The target was an anti-sigma factor antagonist from an Anaerolineales bacterium.

Target sequence: MDIQIKQIDNIIIAHISGELNQKTSPALQERLIPLIQPDCKILLEMSNLSSLSSAGLRILLLLYRQINAGQGQVVLAGLTEMVEDTMSITGFLTFFTAYKTLDEGIAALRHNLIT

Starting antibody Fv, with heavy (HC) and light (LC) chains each numbered sequentially: VH: QVQLPESGPRLVKPSETLSLTCSVSGESISSSLSYWTWIRQHPGKGLEWIGNINDEGLAIYSPSLKTRLTISIDTSKNQFYLRLNSATAADTAVYYCARLDNPYDSSGGLYFPMDVWGQGTTVTVSS VL: DIVMTQSPLSLPVTPGEPASISCRSSQSVLSKGGRNYLDWYLQKPGQSPQLLIYLASNRYSGVPDRFSGSGSGTYFTLKISRVEAEDVGVYYCMQGINAQYTFGQGTKVEIK

Co-folded model of the target and the binder:
């Protein structure tokens, strides 16, 4: 799994590639938890994420809860069809707003359009 | 083997809260990402899904019951619960708990059929 | 909101003969990932429901091979190639797309 962090204005963009599972989840947590600050804006770009296991879902939920506790926002962009299926059937799309494109996700965070 | 006995009062008065417990035996409800569900069956009728909860506390409710419904989980007791407020005679049914199993196949994604069911408990709402 | 409609609602059968039950959904249960979130359950008299078929066509462990499922999108069929006396009961289809679940009305299969 590969994680590339970029920043545009006050938005942190994490490009996540490969598989998110029990073996790879600790690396994602280690890279992203330190970036969580009060009122942070984080976009997870997942167009190159090929699979998402139950352990991966638990880490995404952990991130969501910690970001929300600080009044931050997190959105997803570019879900593959299989990853979208996994998040849909587990109910995780009730926590996460997912956009088709990176640019739509950035626009949403800039305008505070997250519900 | 995994078993899901339901328990709770069998008679509930109108306007009171219907409360049920599902006790999970044969596995830990926190050992994997699994969903735990309530289903009911009205007298002489078909099955109706009530709601689910996972071990992280994510609950999803049937829209028709959502305003009266709470599902909760206690992983330390290996139990999950149903509370349905403001009971009416229309809530008279056999109540089942069931497991939505999460296979551990990371290559195929996740899937959750209702693979294990409790024996059911009849709850009557009547004065 | 997805309504599941079964046909027939009552199916008298002769042992040894084939049986077929259809299930229609008001919306597609075929995900973007190509999976049909459609399961079949059997409730035998006096028993809890039991899983027969998941993801439209996969037999659950221990289910006899005389049971088969097919279909995609909005129309699904459960077939029993040779009905046995133990196959009596009420058959339900269920959709599970988007983590909300609805059952069909049930099809009561009984011996003529």

All structures and binding outcomes below were computed rather than measured.

## Step 1: HC 56

Relative to the starting design, HC E56L made the predicted interaction stronger. In CDR-H2, the glutamate had formed salt bridges with target R58 and R65 and touched L61. Leucine gave up the bridges but kept a backbone hydrogen bond to R65 and lay against target R58, L61, L62 and R65. Covering these helical leucines and the arginines' aliphatic stems was probably worth more than pairing charges. The variant became the reference.

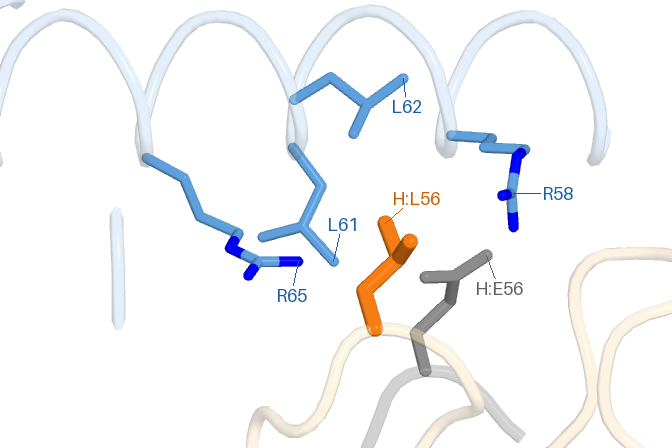
HC E56L with target R58, L61, L62 and R65, showing the old side chain in gray, the new in orange and the target residues in blue. In every panel, a dashed line is a polar contact in that particular model; the discussion ignores those that don't recur across predictions.

## Step 2: HC 58

With HC L58V, also in CDR-H2, predicted affinity fell. Leucine had rested on target L61 and F95, and valine reached these and F92, so the local contacts did not explain the loss. Its shorter, β-branched shape may have fitted less well, and LC K32 also lost a salt bridge to target E84. Leucine was retained.

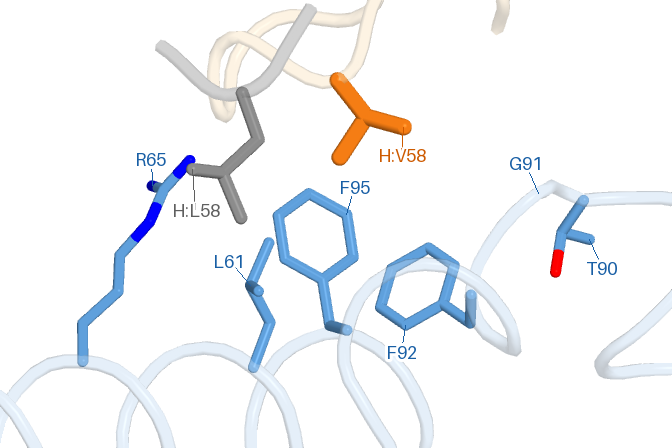
HC L58V with target L61, F92 and F95.

## Step 3: LC 32

LC K32I appeared to leave modelled binding about the same. This CDR-L1 lysine had touched target E81 and paired with E84, whereas isoleucine lay against E81, E84 and D85. The salt bridge seemed dispensable, as solvent-exposed ion pairs often are. The mutation was not kept.

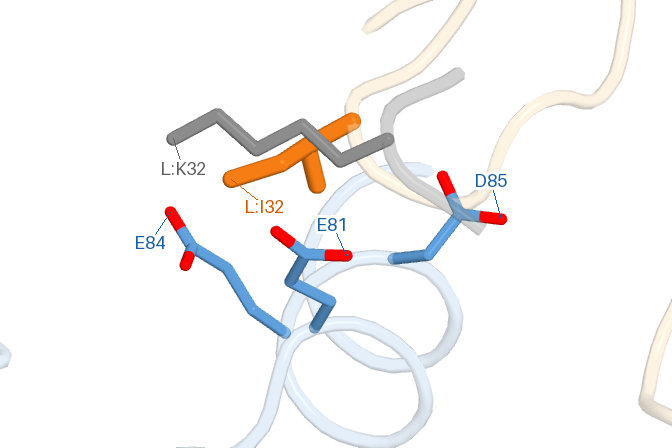
LC K32I with target E81, E84 and D85.

## Step 4: HC 58

The effect of HC L58S on predicted binding was severely detrimental. No reliable complex emerged, leaving serine's contacts unknown. A small polar side chain presumably could not cover target L61 and F95 as leucine had. The reference stood.

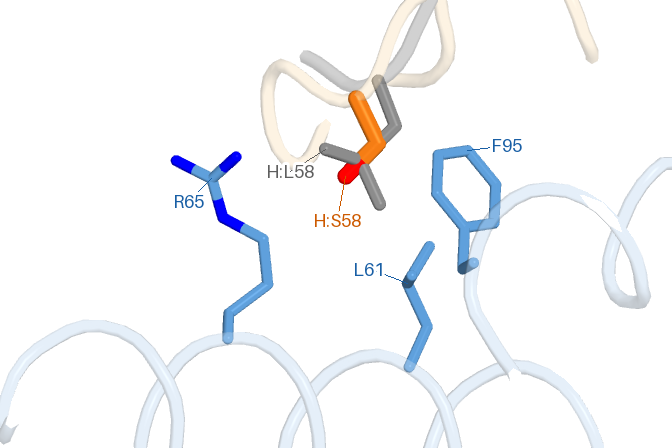
HC L58S with target L61, R65 and F95.

## Step 5: HC 55 and 105

Owing to HC D55S and HC D105Q, the modelled complex weakened. In CDR-H2, serine reduced a salt bridge with target R58 to a hydrogen bond. In CDR-H3, glutamine lost the aspartate's hydrogen bond to target S54. Either loss could have mattered, and neither mutation was adopted.

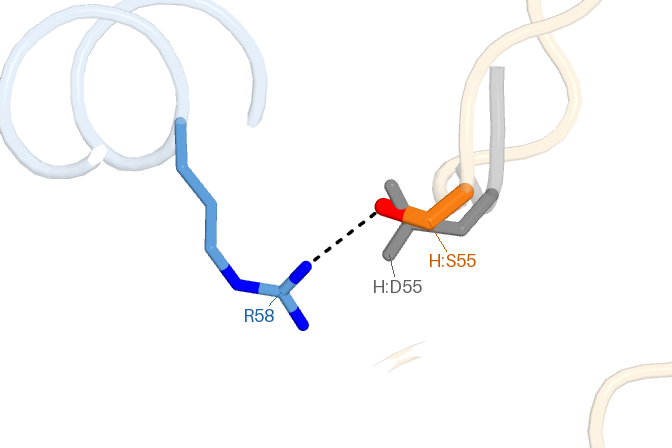
HC D55S with target R58.

## Step 6: HC 56, 112, 113 and LC 97

Compared with the reference, HC L56E, HC F112Y, HC P113V and LC I97L made the predicted interaction weaker. Glutamate recovered its salt bridges but left target L62. HC Y112 in CDR-H3 touched target T90 as phenylalanine had, while HC V113 and LC L97 made no lasting contact. Reversing step 1 was a plausible cause, though not isolated here. The set was discarded.

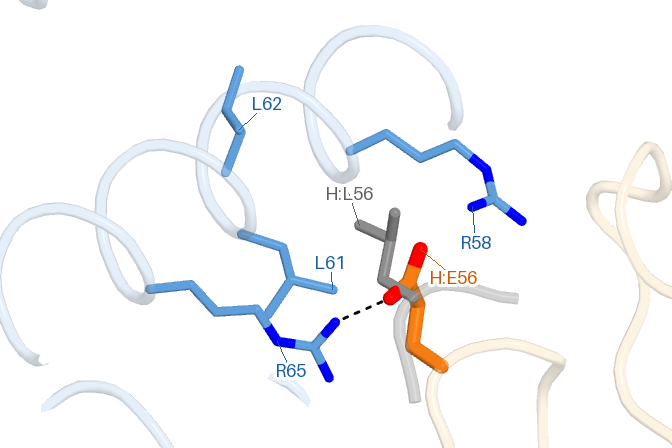
HC L56E with target R58, L61, L62 and R65.

## Step 7: HC 58

When the binder carried HC L58D, its predicted affinity fell sharply. Aspartate gained a salt bridge to target R65 and still touched F95, but lost L61. The ion pair probably could not repay the cost of uncovering a leucine and placing a charge beside an aromatic ring. HC L58 stayed.

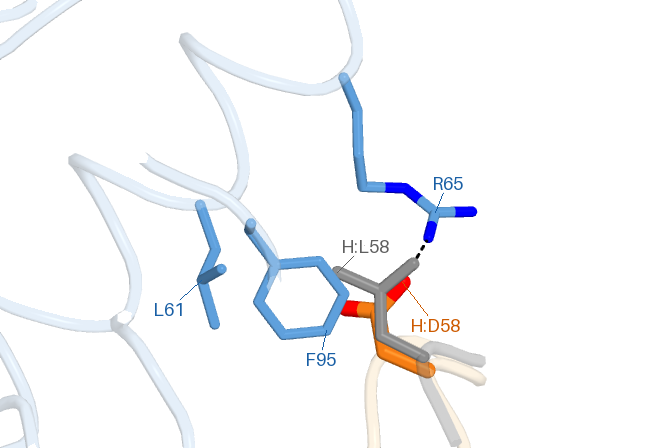
HC L58D with target L61, R65 and F95.

## Step 8: LC 37

LC Y37F appeared to have essentially no effect on computed binding. Removing this CDR-L1 hydroxyl eliminated a hydrogen bond to target D85, while the ring still met D85 and I89. The bond seemed to add little, perhaps because water could replace it. Tyrosine was retained.

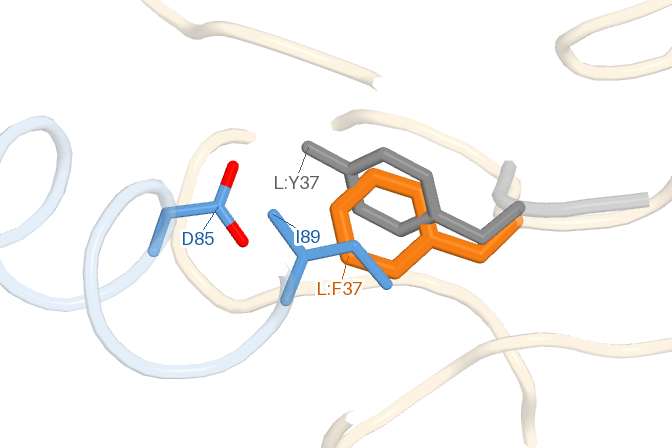
LC Y37F with target D85 and I89.

## Step 9: HC 55, 110 and LC 97, 98

The joint effect of HC D55G, HC L110M, LC I97S and LC N98F on predicted binding was strongly detrimental. In the reference, HC D55 paired with target R58, HC L110 lay among target S53, S54, L57 and T86, LC I97 grazed target I89, and LC N98 hydrogen-bonded to target S88. The variant could not be placed with confidence, and no single mutation could be blamed. All were dropped.

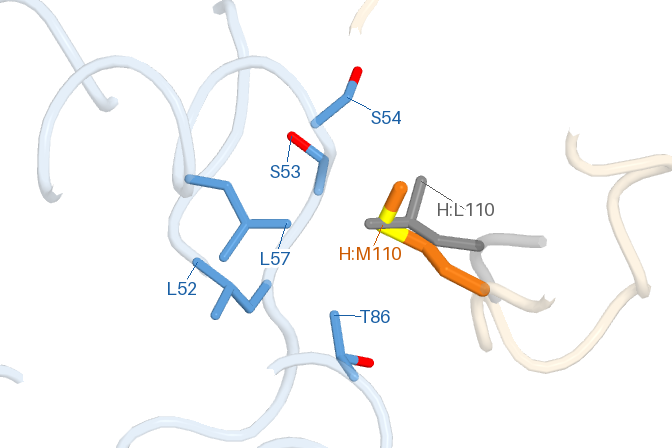
HC L110M with target S53, S54, L57 and T86.

## Step 10: HC 33, 58, 112 and LC 98

With HC L33V, HC L58V, HC F112Y and LC N98T, the modelled complex weakened. HC V33 in CDR-H1 lost target L57, HC V58 lost target L61, and LC T98 lost the hydrogen bond to target S88. HC Y112 preserved the contact with target T90. The valines probably reached the hydrophobic surface less well, consistent with step 2. The reference was unchanged.

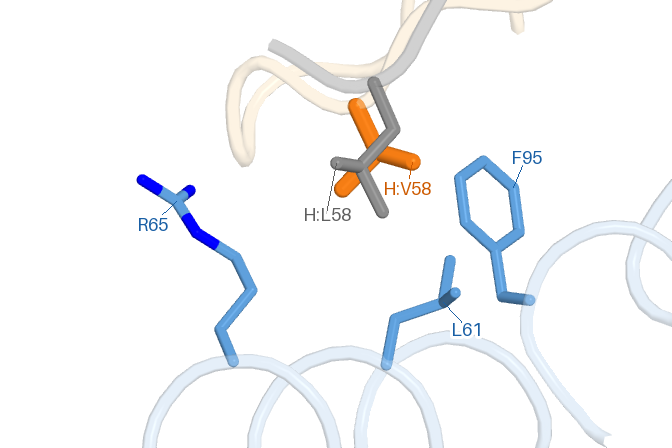
HC L58V with target L61, R65 and F95.

## Step 11: HC 107 and LC 37

Relative to the reference, HC S107Y and LC Y37E made the predicted interaction far weaker. No dependable structure resulted. Glutamate may have been repelled by target D85 while removing the ring from target I89. Alternatively, tyrosine may have been too bulky where the CDR-H3 serine had only brushed target S51. Both were rejected.

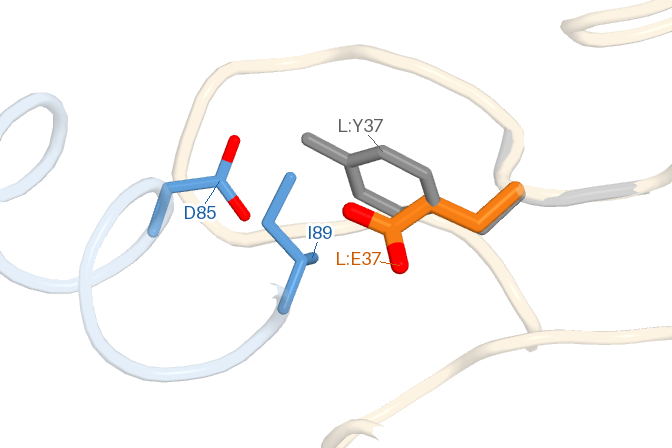
LC Y37E laid onto the reference pose, with target D85 and I89.

## Step 12: HC 110

With HC L110V, predicted affinity rose. The smaller CDR-H3 side chain kept contact with target S53, L57 and T86 but released S54, which gained a hydrogen bond with HC N102. Trimming the leucine may have let the loop settle more closely. The gain came although LC K32 lost its bridge to target E84, in keeping with step 3. This became the reference.

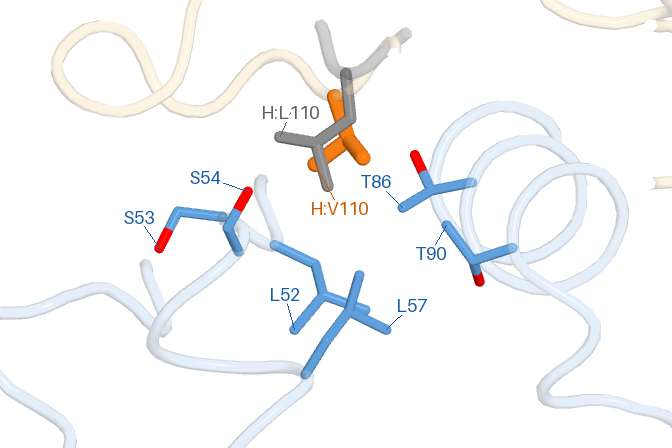
HC L110V with target S53, S54, L57 and T86.

## Step 13: LC 33 and 97

LC G33S and LC I97M together appeared to improve modelled binding. The CDR-L1 glycine had scarcely reached target D85, whereas serine lay against it and formed a hydrogen bond. Neither isoleucine nor methionine at LC 97 contacted the target steadily, but HC Y111 now met target I89. The hydroxyl-carboxylate bond was the most visible explanation, although methionine could have acted indirectly. Both were carried forward.

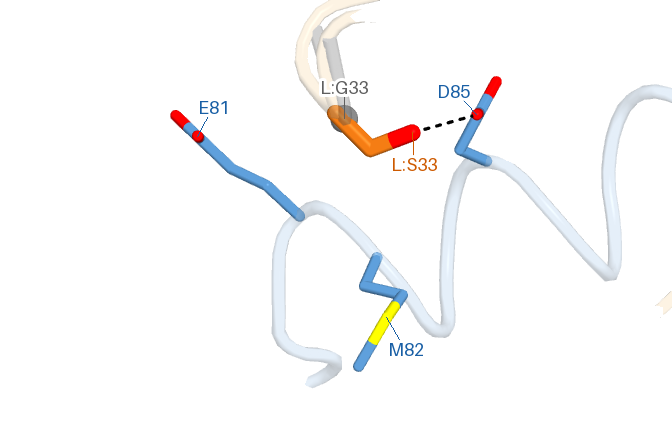
LC G33S with target E81, M82 and D85.

## Step 14: HC 35, 58 and LC 37, 99

The combined effect of HC Y35L, HC L58F, LC Y37W and LC A99G on predicted binding was favorable. In CDR-H1, HC L35 exchanged a hydrogen bond to the target T90 backbone for contact with F92. HC F58 kept target L61 and F95 and extended to Y64 and R65. LC W37 stayed on target I89 but lost D85. In CDR-L3, where alanine had only skimmed the surface, LC G99 formed a main-chain hydrogen bond with target I89.

Nearby, HC I60 gained target F92, and HC L33 shifted from target S54 and L57 to A55. Broader hydrophobic coverage and a closer backbone approach could both have helped, but their shares were not separable. The whole set entered the reference.

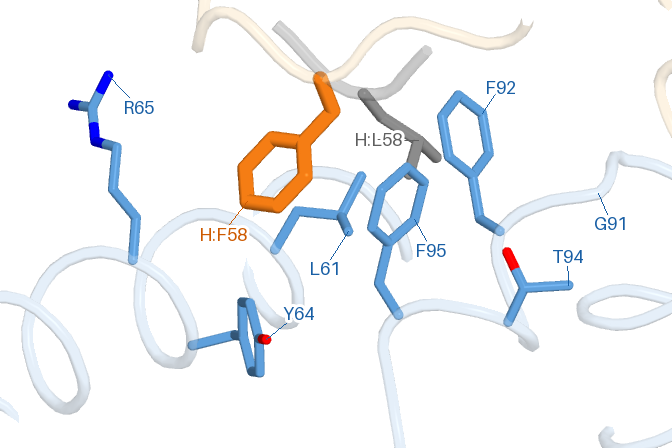
HC L58F with target L61, Y64, R65, F92 and F95.

## Step 15: HC 102 and LC 31

Owing to HC N102R and LC S31R, the modelled complex weakened greatly. HC N102 had hydrogen-bonded to target S54, and LC S31 had lightly touched target D85 and I89. Despite the nearby acid, arginine may have been too large at either site, though no trustworthy structure was available to show this. Neither mutation was kept.

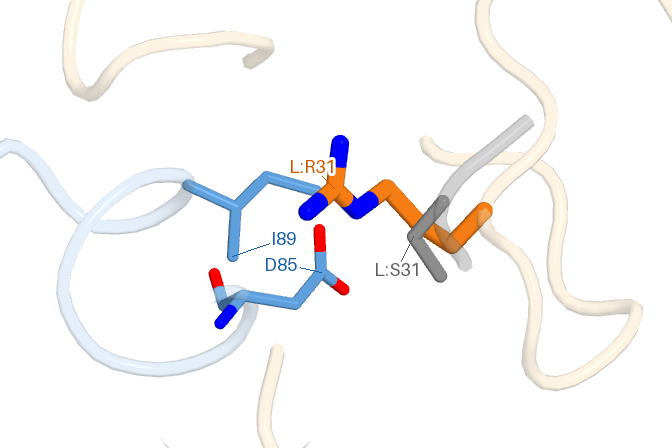
LC S31R laid onto the reference pose, with target D85 and I89.

## Step 16: HC 58

Against the reference, HC F58I made the predicted interaction much weaker. Phenylalanine had spanned target L61, Y64, R65 and F95, while the isoleucine variant had no reliable placement. As with valine, hydrophobicity alone seemed insufficient, suggesting that this site needed reach and disfavored β-branching. Phenylalanine stayed.

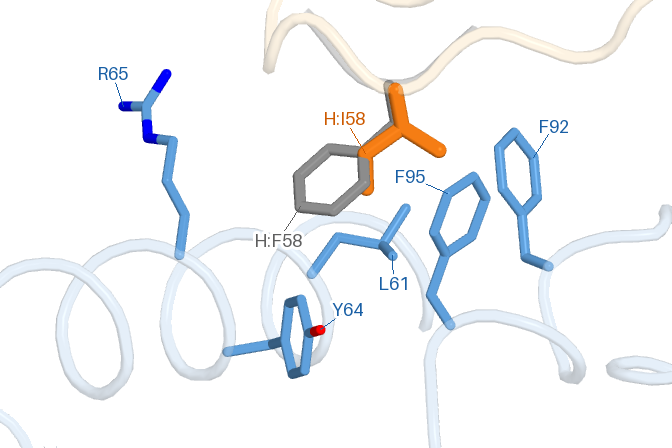
HC F58I laid onto the reference pose, with target L61, Y64, R65 and F95.

## Step 17: HC 105

When the binder carried HC D105S, its predicted affinity held roughly steady. Serine lost the hydrogen bond to target S54 and only grazed S54 and Q22. This tolerance hinted that HC D55S had caused the loss in step 5, although the substitution at HC 105 and the background both differed. The reference was retained.

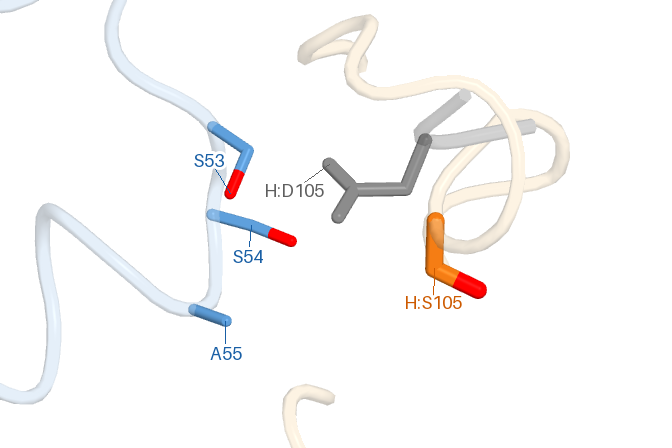
HC D105S with target S53, S54 and A55.

## What the predictions favored

The best design, reached in step 14, was predicted to bind far better than the start. It carried HC Y35L, E56L, L58F and L110V with LC G33S, Y37W, I97M and A99G.

Final sequence: VH: QVQLPESGPRLVKPSETLSLTCSVSGESISSSLSLWTWIRQHPGKGLEWIGNINDLGFAIYSPSLKTRLTISIDTSKNQFYLRLNSATAADTAVYYCARLDNPYDSSGGVYFPMDVWGQGTTVTVSS VL: DIVMTQSPLSLPVTPGEPASISCRSSQSVLSKSGRNWLDWYLQKPGQSPQLLIYLASNRYSGVPDRFSGSGSGTYFTLKISRVEAEDVGVYYCMQGMNGQYTFGQGTKVEIK

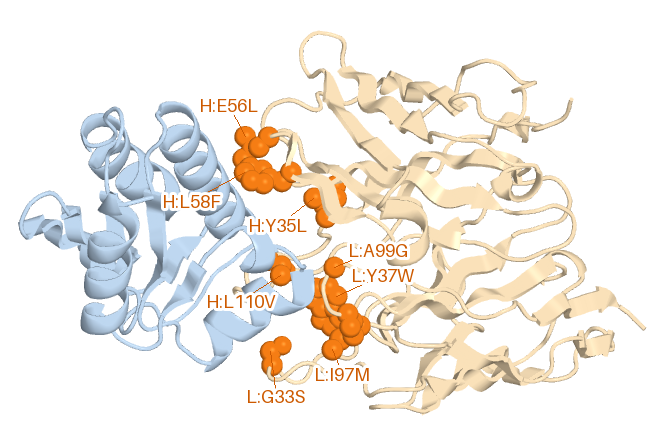
The final complex, with the target pale blue, the binder pale orange and side chains that differ from the start as orange spheres.

Above all, the predictions favored nonpolar coverage of target L61, L62, Y64, F92 and F95. Leucine served at HC 56 and leucine or phenylalanine at HC 58, with HC L35 and I60 alongside. A charge appeared useful at HC 55, where aspartate paired with target R58. Near target S53, S54 and T86, compact valine was preferred to leucine at HC 110, with HC N102 supplying a hydrogen bond.

Around target I89, the favored design had an aromatic ring at LC 37, methionine at LC 97 and backbone hydrogen bonds from LC N98 and G99, with serine at LC 33 toward target D85. These LC gains were seen only in combinations. The charge at LC 32, the hydroxyl at LC 37 and the carboxylate at HC 105 each seemed optional.

The predictions disfavored small polar, acidic or β-branched residues at HC 58 and glutamate at HC 56, even where a salt bridge formed. Less certainly, because they were tested in groups, they argued against removing HC D55, placing an acid at LC 37, or adding bulk at HC 102, HC 107 or LC 31.